Mutating a minibinder against a transcriptional regulator

The starting design was a 91-residue minibinder that laid its β-sheet against the helices of a transcriptional regulator. Structures and outcomes alike were computed, inferred from a model's assessment of each predicted interface, and nothing was measured.

Target sequence: MTSANSQSMKPATVAKKLGIYLPATPQEFQDSEISRADFAELQANPPEWLAELRRNGPHPRPVVAQKLNVSISGLARGGVEEALTTAEITALLQAPPAWLVAERSTHAAVRTEAQRVKDEAAKKDAKKARPAAE

Starting binder: SKLKLLYYVLIEVDFKNEDLISFLLSEEGEEVISEFSSEGEADYDIDPEKGIFNFYVEFDSEENIKKYISKLEEKFGIDIKYYIIKVLREQ

Structure prediction before any mutation:
């Protein structure tokens, strides 16, 4: 049910924010428009279906990528085109195939470079923020 | 083996900008990415302590990143905070 007192979100958007696989949610959730108040309530007091999805999956490919420390493009290169359960992700982590090892290396390099670039930008902004000397 | 230069954009979005986040996560958002990227499926992560949504997309070139950012800025009427990330990958 949609709350009348705030802006509403589509179920697909809420599912992505919650990190859950939309097709595995209750039909009532999929048919609703979700207010900011409803979203806050879902986060504060997750119903059992939400807790179950977060725990066991199936997880959407973006969450699978995050859990495996690869990009979504890296999942595609590795042939992972579907949602995976926690058990399936765990199996991949326990016995990583060659594509996963390679993709994890690339993903780590991207994240390291991203942090370096952000740090350089922060240093530059700090210099600009100082008053003119003298 | 040969090294390939990979280009990524990192877009930092405050959680309060729900319209931009919704668009970036939408099918429409993916269609706009495809206008500028042959490689790109989007990644994201969240920094809940800072209230920041981090959005990553691979692009073919720095020029295509700038075109993509310009289209987003025009659509939403805002300045978008982004970083261009370059990494080398062995093929």
């Amino acid at each position: 049910m949609t709350s009348a007192n705030s802006q509403s979100m589509k179920p697909a958007t809420v599912a992505k924010k919650l990190g859950i696989y939309l097709p595995a949610t209750p039909q009532e959730f999929q048919d609703s428009e979700i207010s900011r108040a409803d979203f806050a309530e879902l986060q504060a007091n997750p119903p059992e279906w939400l807790a179950e999805l977060r725990r066991n999956g199936p997880h959407p490919r973006p969450v699978v990528a995050q859990k495996l420390n690869v990009s979504i493009s890296g999942l595609a290169r590795g042939g992972v085109e579907e949602a995976l359960t926690t058990a399936e992700i765990t199996a991949l982590l326990q016995a990583p195939p060659a594509w996963l090892v390679a993709e994890r290396s690339t993903h780590a390099a991207v994240r390291t470079e991203a942090q370096r670039v952000k740090d350089e930008a922060a240093k530059k902004d700090a210099k600009k923020a100082r008053p003119a000397a003298e | 083996s040969k090294l390939k230069l990979l280009y990524y954009v990192l877009i930092e979005v405050d959680f309060k900008n729900e319209d931009l986040i919704s668009f970036l996560l939408s099918e429409e958002g993916e269609e706009v990415i495809s206008e500028f990227s042959s490689e790109g499926e989007a990644d994201y992560d969240i920094d809940p302590e800072k209230g920041i949504f981090n959005f990553y997309v691979e692009f073919d070139s720095e020029e295509n990143i700038k075109k993509y950012i310009s289209k987003l800025e025009e659509k939403f009427g805002i300045d978008i905070k982004y970083y261009i990330i370059k990494v080398l990958r062995e093929q």

The binder's fourth strand ran along the target helix spanning E103 to K118, resting Y83, I85, V87 and R89 on it, while Y8, L10 and E12 reached that helix from the first strand. The binder's second strand and the preceding loop met target R61, P62, S71 to S73 and R111. Off to one side, the backbone of binder L25 hydrogen-bonded to target K16. Each round mutated the baseline, meaning the best design so far, and was judged against it.

Round 1. D43H/V87D changed two binder strands. D43 had touched target S71 and hydrogen-bonded to the backbone of target I72, while V87 lay against target V110 and E113. Computed binding went down. H43 met target Q66 instead, and D87 kept only V110. Losing the hydrogen bond and placing an acid near target E113 were both plausible costs, which this pair could not separate.

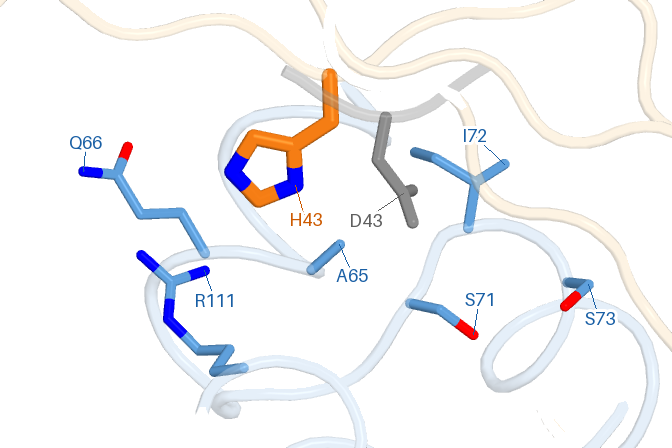
D43H near target Q66, S71 and I72, with the old side chain in gray, the new one in orange and target residues in blue. Each close-up shows one of several predicted models, with close polar atoms joined by dashes; only those that persist from model to model count as bonds in the text.

Round 2. R89A shortened a fourth-strand arginine that had paired with target E103 and leaned on target T106 and the similarly charged R77. Computed binding held about level, and the baseline stayed. A89 retained only T106. Perhaps relief from repulsion offset the lost salt bridge.

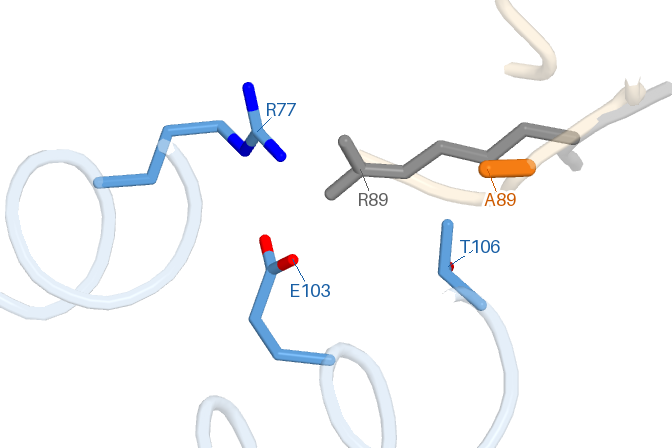
R89A beside target R77, E103 and T106.

Round 3. In A42P/Y44F, the binder's loop alanine had only grazed target I72, and the second-strand tyrosine had rested on target P62. There was no real change in computed binding. P42 remained marginal, while F44 left P62 and just brushed target R111. Neither the tyrosine's hydroxyl nor that packing seemed essential here.

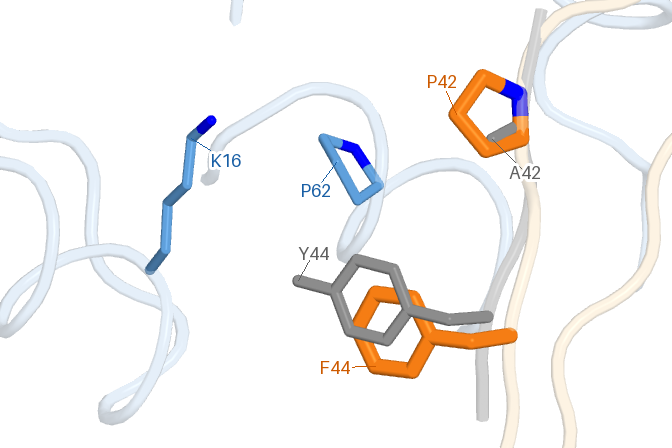
A42P/Y44F with target K16 and P62.

Round 4. I85M/V87L altered the middle of the fourth strand, where I85 had covered target E113, A114 and V117, and V87 had covered target V110 and E113. Computed binding stayed about where it was. M85 kept the same partners, and L87 added target A109. This face of the helix apparently accepted other hydrophobic side chains without rewarding their extra length.

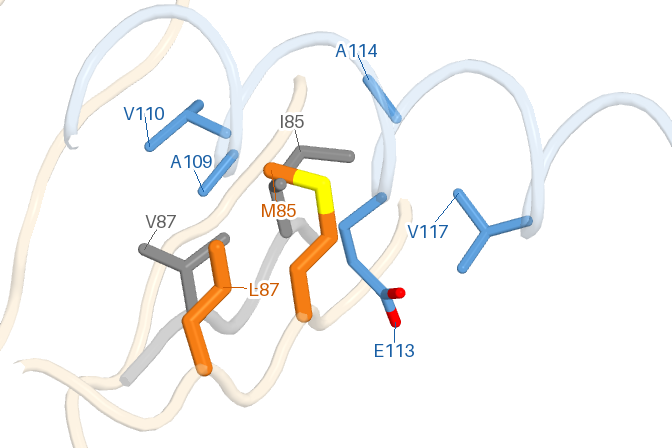
I85M/V87L against target A109, V110, E113, A114 and V117.

Round 5. I85K/R89A replaced the isoleucine on target E113, A114 and V117, together with the arginine among target R77, E103 and T106. Computed binding fell steeply. The model could not place this binder reliably, so there were no new contacts to read. Since R89A alone had been neutral, the lysine was the likely cause, presumably because a charge was costly on that largely nonpolar patch, even with E113 nearby.

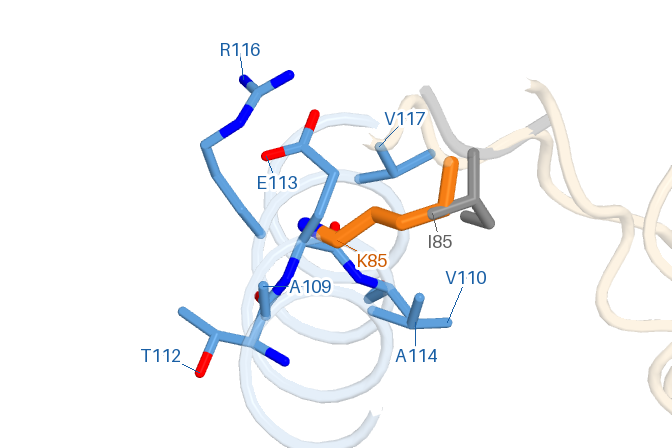
I85K laid onto the earlier design's pose, near target E113, A114 and V117.

Round 6. I84L swapped isomers at a fourth-strand position that had scarcely reached target V117. Computed binding was essentially unmoved. L84 was equally peripheral, and although binder I85 lost its contact with V117, that appeared to cost little.

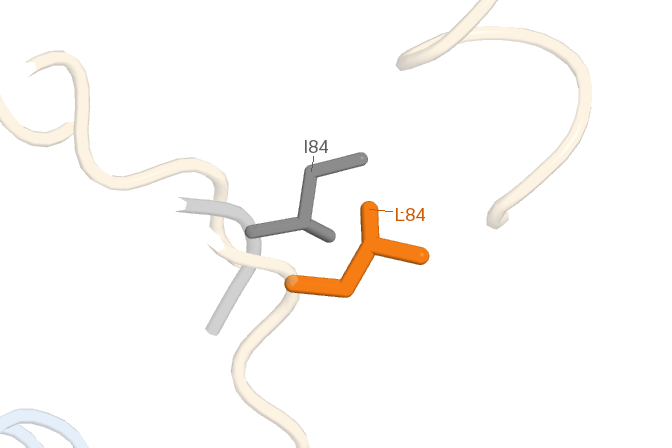
I84L, with no target residue close enough to draw.

Round 7. E58H/R89N replaced a third-strand glutamate lying at the fringe of target S73 and R77, and the arginine that bridged to target E103. The result was a tie in computed binding. H58 found no lasting partner, while N89 hydrogen-bonded to target T106. Once again the arginine looked dispensable.

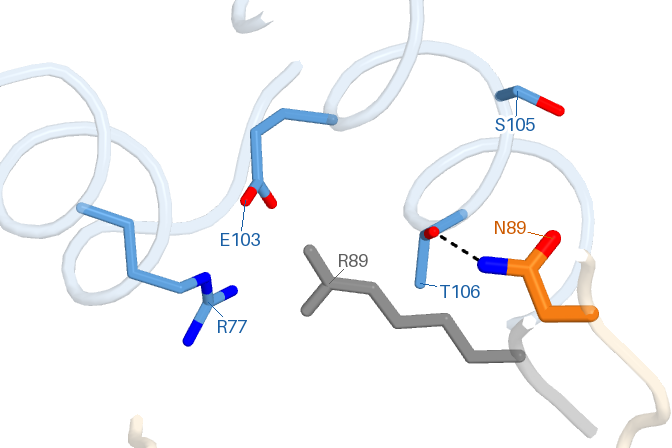
R89N with target R77, E103, S105 and T106.

Round 8. L10Y put an aromatic ring on the first strand, where leucine had lain against target K118. Computed binding showed no clear shift. Y10 settled on target A114 instead, apparently trading one contact for another of similar worth.

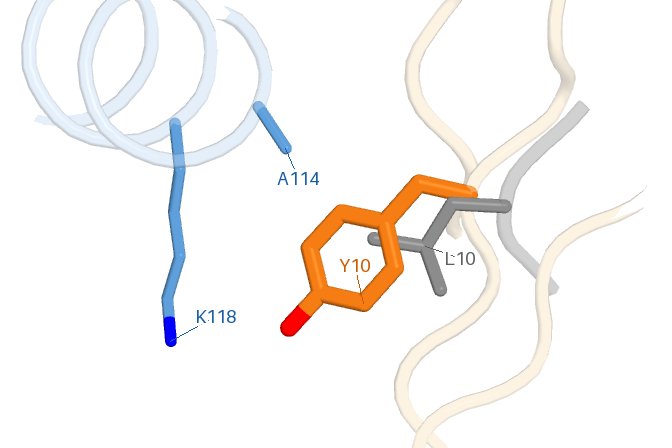
L10Y near target A114 and K118.

Round 9. E58A/I84M changed two outlying binder residues, the first near target S73 and R77, the second near target V117. Computed binding came out much the same. A58 had no stable contact, and M84 stayed at the margin. The salt bridges from binder E41 to target R61 and from binder R89 to target E103 both disappeared, suggesting that neither was decisive. The starting design remained the baseline.

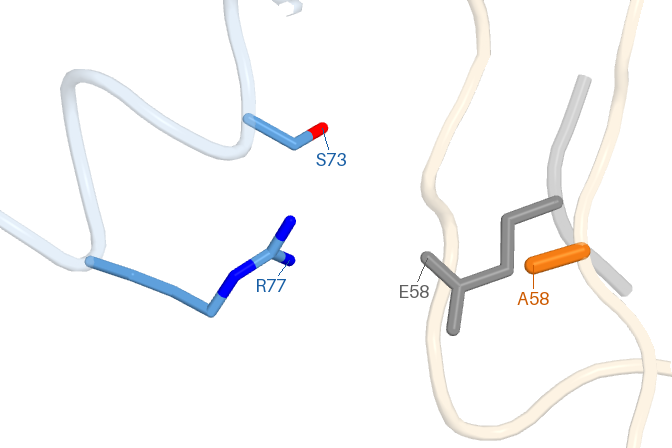
E58A near target S73 and R77.

Round 10. A42M/D43H replaced the alanine at the edge of target I72 and the aspartate bonded to that residue's backbone. Computed binding dropped. M42 hardly engaged I72, and H43 lay against target S71 and I72 without the hydrogen bond. Both histidine variants had now lost that bond and fared worse, which pointed to position 43, although each carried a second mutation.

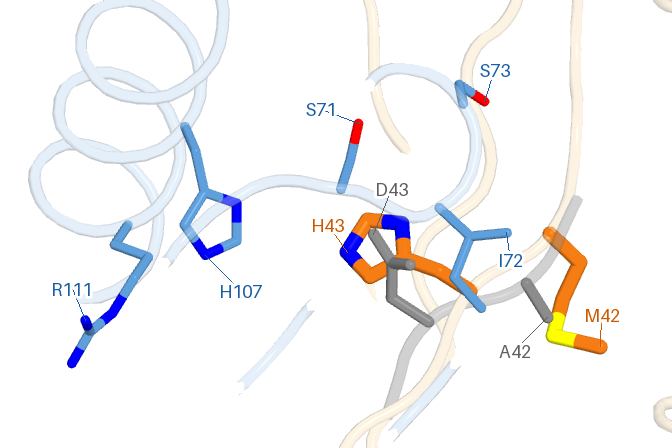
A42M/D43H with target S71, I72, S73, H107 and R111.

Round 11. S22D put an acid on the binder's first helix, where serine had made no lasting contact with the target. Computed binding went up, and this became the baseline. D22 formed salt bridges with target K17 and R36, so the likely explanation was that it engaged a basic patch the serine had left unused. Binder L25 also came against K17, and binder E58 gained a hydrogen bond to target S73, while R89 lost its bridge to target E103.

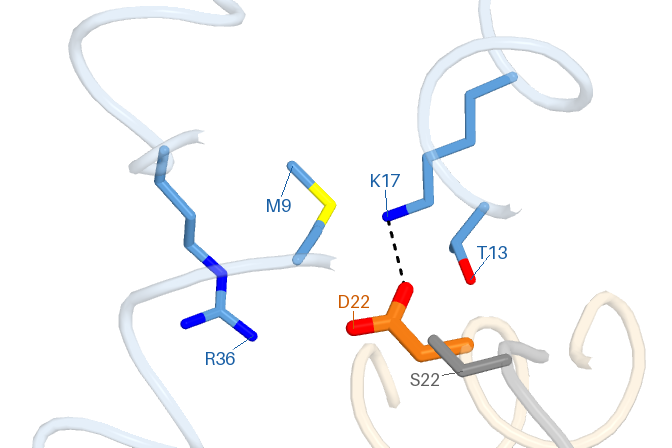
S22D among target M9, T13, K17 and R36.

Round 12. K86Y, made on the S22D baseline, replaced a fourth-strand lysine that had only skimmed target E113. Down went computed binding. Y86 was no more involved, but distant contacts vanished: binder L25 with target K17, binder E30 with target K16, and the hydrogen bond from binder D43 to target I72. The local contacts did not explain this, though the lysine may have offered some longer-range attraction to E113.

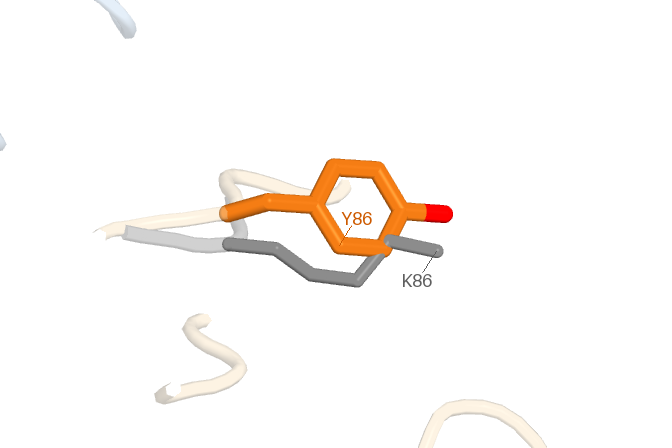
K86Y, with no target residue near enough to be shown.

Round 13. D43K/R89E reversed two binder charges. D43 had been touching target S71 and bonding to the I72 backbone, and R89 had rested on target R77 and T106. The fall in computed binding was large. K43 lost the backbone bond, though it touched target Q66 and I72 and hydrogen-bonded to target H107. E89 paired with R77 but now sat near the acidic target E103. Given the earlier tolerance at 89, I suspected the lysine, placed in the vicinity of target R111, but neither reversal was tested alone.

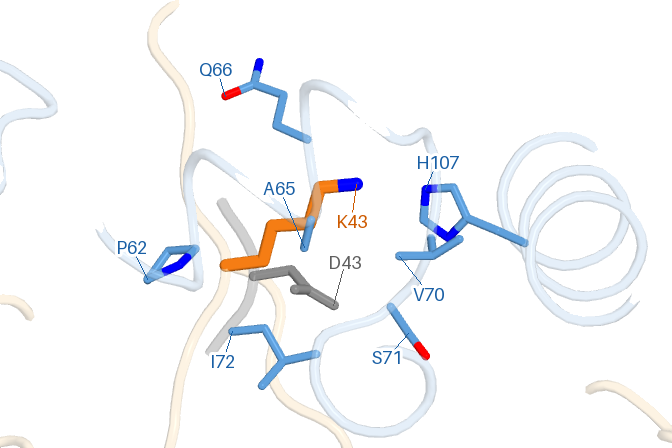
D43K near target Q66, S71, I72 and H107.

Round 14. E39R/D43Y changed a loop glutamate, by then only just reaching target S73, and the aspartate on target S71 and I72. Computed binding declined. R39 grazed target A76, and Y43 pressed against target I72 and H107 without the backbone hydrogen bond. Added packing seemingly could not replace that bond, although removing two acids and adding an arginine near a basic surface may also have hurt.

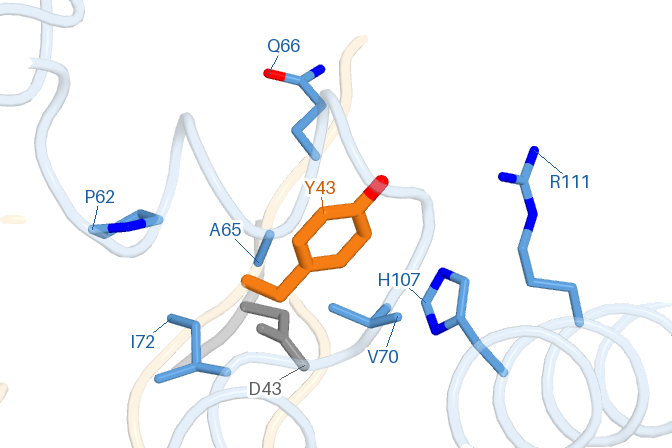
D43Y near target Q66, I72, H107 and R111.

Round 15. D43E/E58S lengthened the acid bonded to the target I72 backbone and removed another, which in this baseline bonded to target S73 and paired with target R77. Computed binding neither rose nor fell appreciably, so S22D remained the only mutation kept. E43 preserved the backbone bond and added a salt bridge to target R111, while S58 lost both partners. Gain and loss may have cancelled, but the result fitted a preference for a carboxylate at 43.

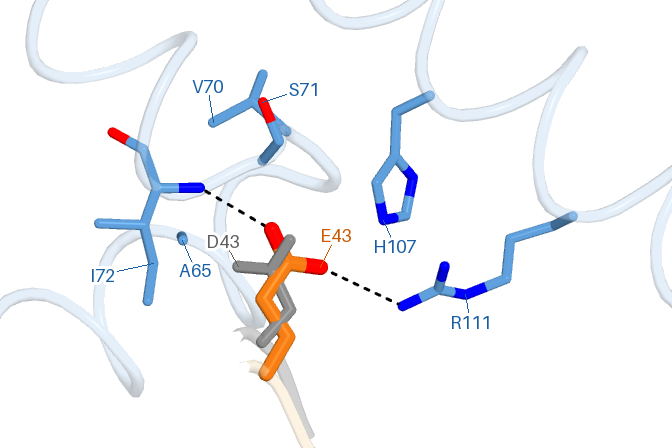
D43E with target S71, I72, H107 and R111.

Round 16. D22E/I85T altered the aspartate bridging target K17 and R36 and the isoleucine covering target E113, A114 and V117. This lowered computed binding. E22 kept the charge but lost the salt bridges, merely brushing target M9 and T13. T85 retained its partners with a smaller, more polar side chain. Either a poorly placed carboxylate or weaker hydrophobic packing could have been responsible.

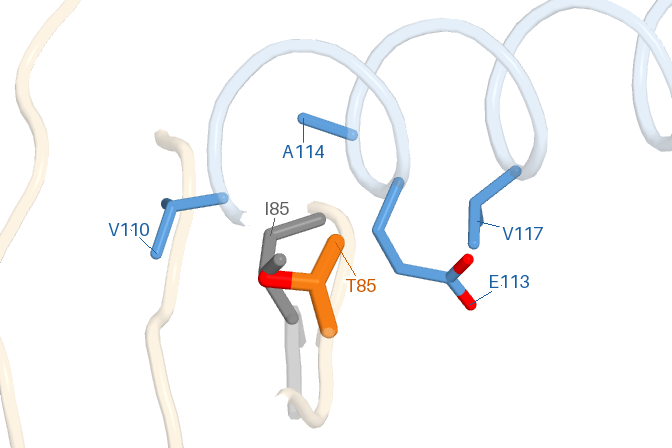
I85T against target V110, E113, A114 and V117.

Round 17. E39Q/D45E neutralized the loop glutamate at the edge of target S73 and lengthened the second-strand aspartate paired with target R111. Computed binding rose, and both mutations joined S22D in the baseline. Q39 remained peripheral, E45 kept the salt bridge, and binder R89 regained its bridge to target E103. Glutamate might have reached R111 more comfortably, but the nearly unchanged contacts gave neither mutation clear credit.

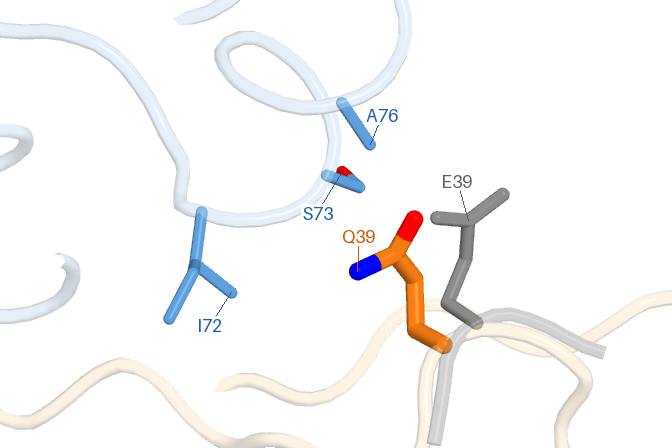
E39Q near target I72, S73 and A76.

Round 18. G40D/K66E placed acids in the loop before the binder's second strand and on its third helix, where neither old residue had a steady target partner. Computed binding increased, and both were kept. Neither new residue made a stable contact either. Binder E41 gained packing on target P62, while binder D43, E58 and R89 each gave up a contact. These shifts did not explain the gain; a more negative binder may have suited the target's basic surface, or the loop may have settled differently without glycine.

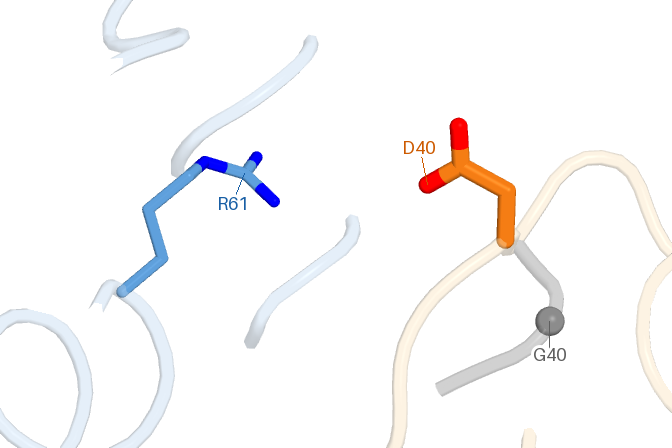
G40D near target R61.

The best design overall carried S22D/E39Q/G40D/D45E/K66E. Its computed binding was far above that of the start, and its interface was predicted with confidence.

Final binder: SKLKLLYYVLIEVDFKNEDLIDFLLSEEGEEVISEFSSQDEADYEIDPEKGIFNFYVEFDSEENIEKYISKLEEKFGIDIKYYIIKVLREQ

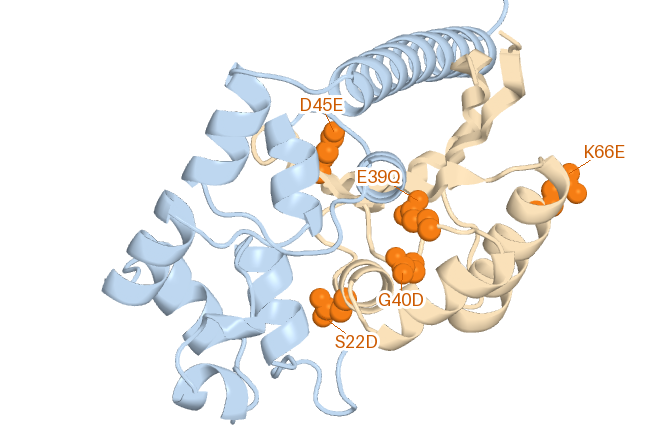
The final complex, with the target in pale blue, the binder in pale orange and the side chains that differ from the start as orange spheres.

For this target, the predictions favored a hydrophobic strand flanked by well-placed acids. Binder Y83, I85 and V87, helped by Y8, covered the target helix from A109 to K118. Isoleucine or methionine suited position 85, and valine or leucine suited 87, whereas variants with charged or polar residues there lost computed binding, always alongside another mutation.

Around that core, the predictions favored aspartate at binder position 22 for target K17 and R36, the only gain traced to a single mutation. They also favored aspartate or glutamate at 43 to bond to the target I72 backbone, and the best design kept an acid at 45 for target R111. Binder E12, E18, E30, E41 and E58 paired with further basic side chains, though not every such bridge seemed necessary. Positions 10, 58, 84 and 89 tolerated substitutions with little predicted effect. The changes to avoid, on these predictions, were lysine at 85, histidine, lysine or tyrosine at 43, and tyrosine in place of K86.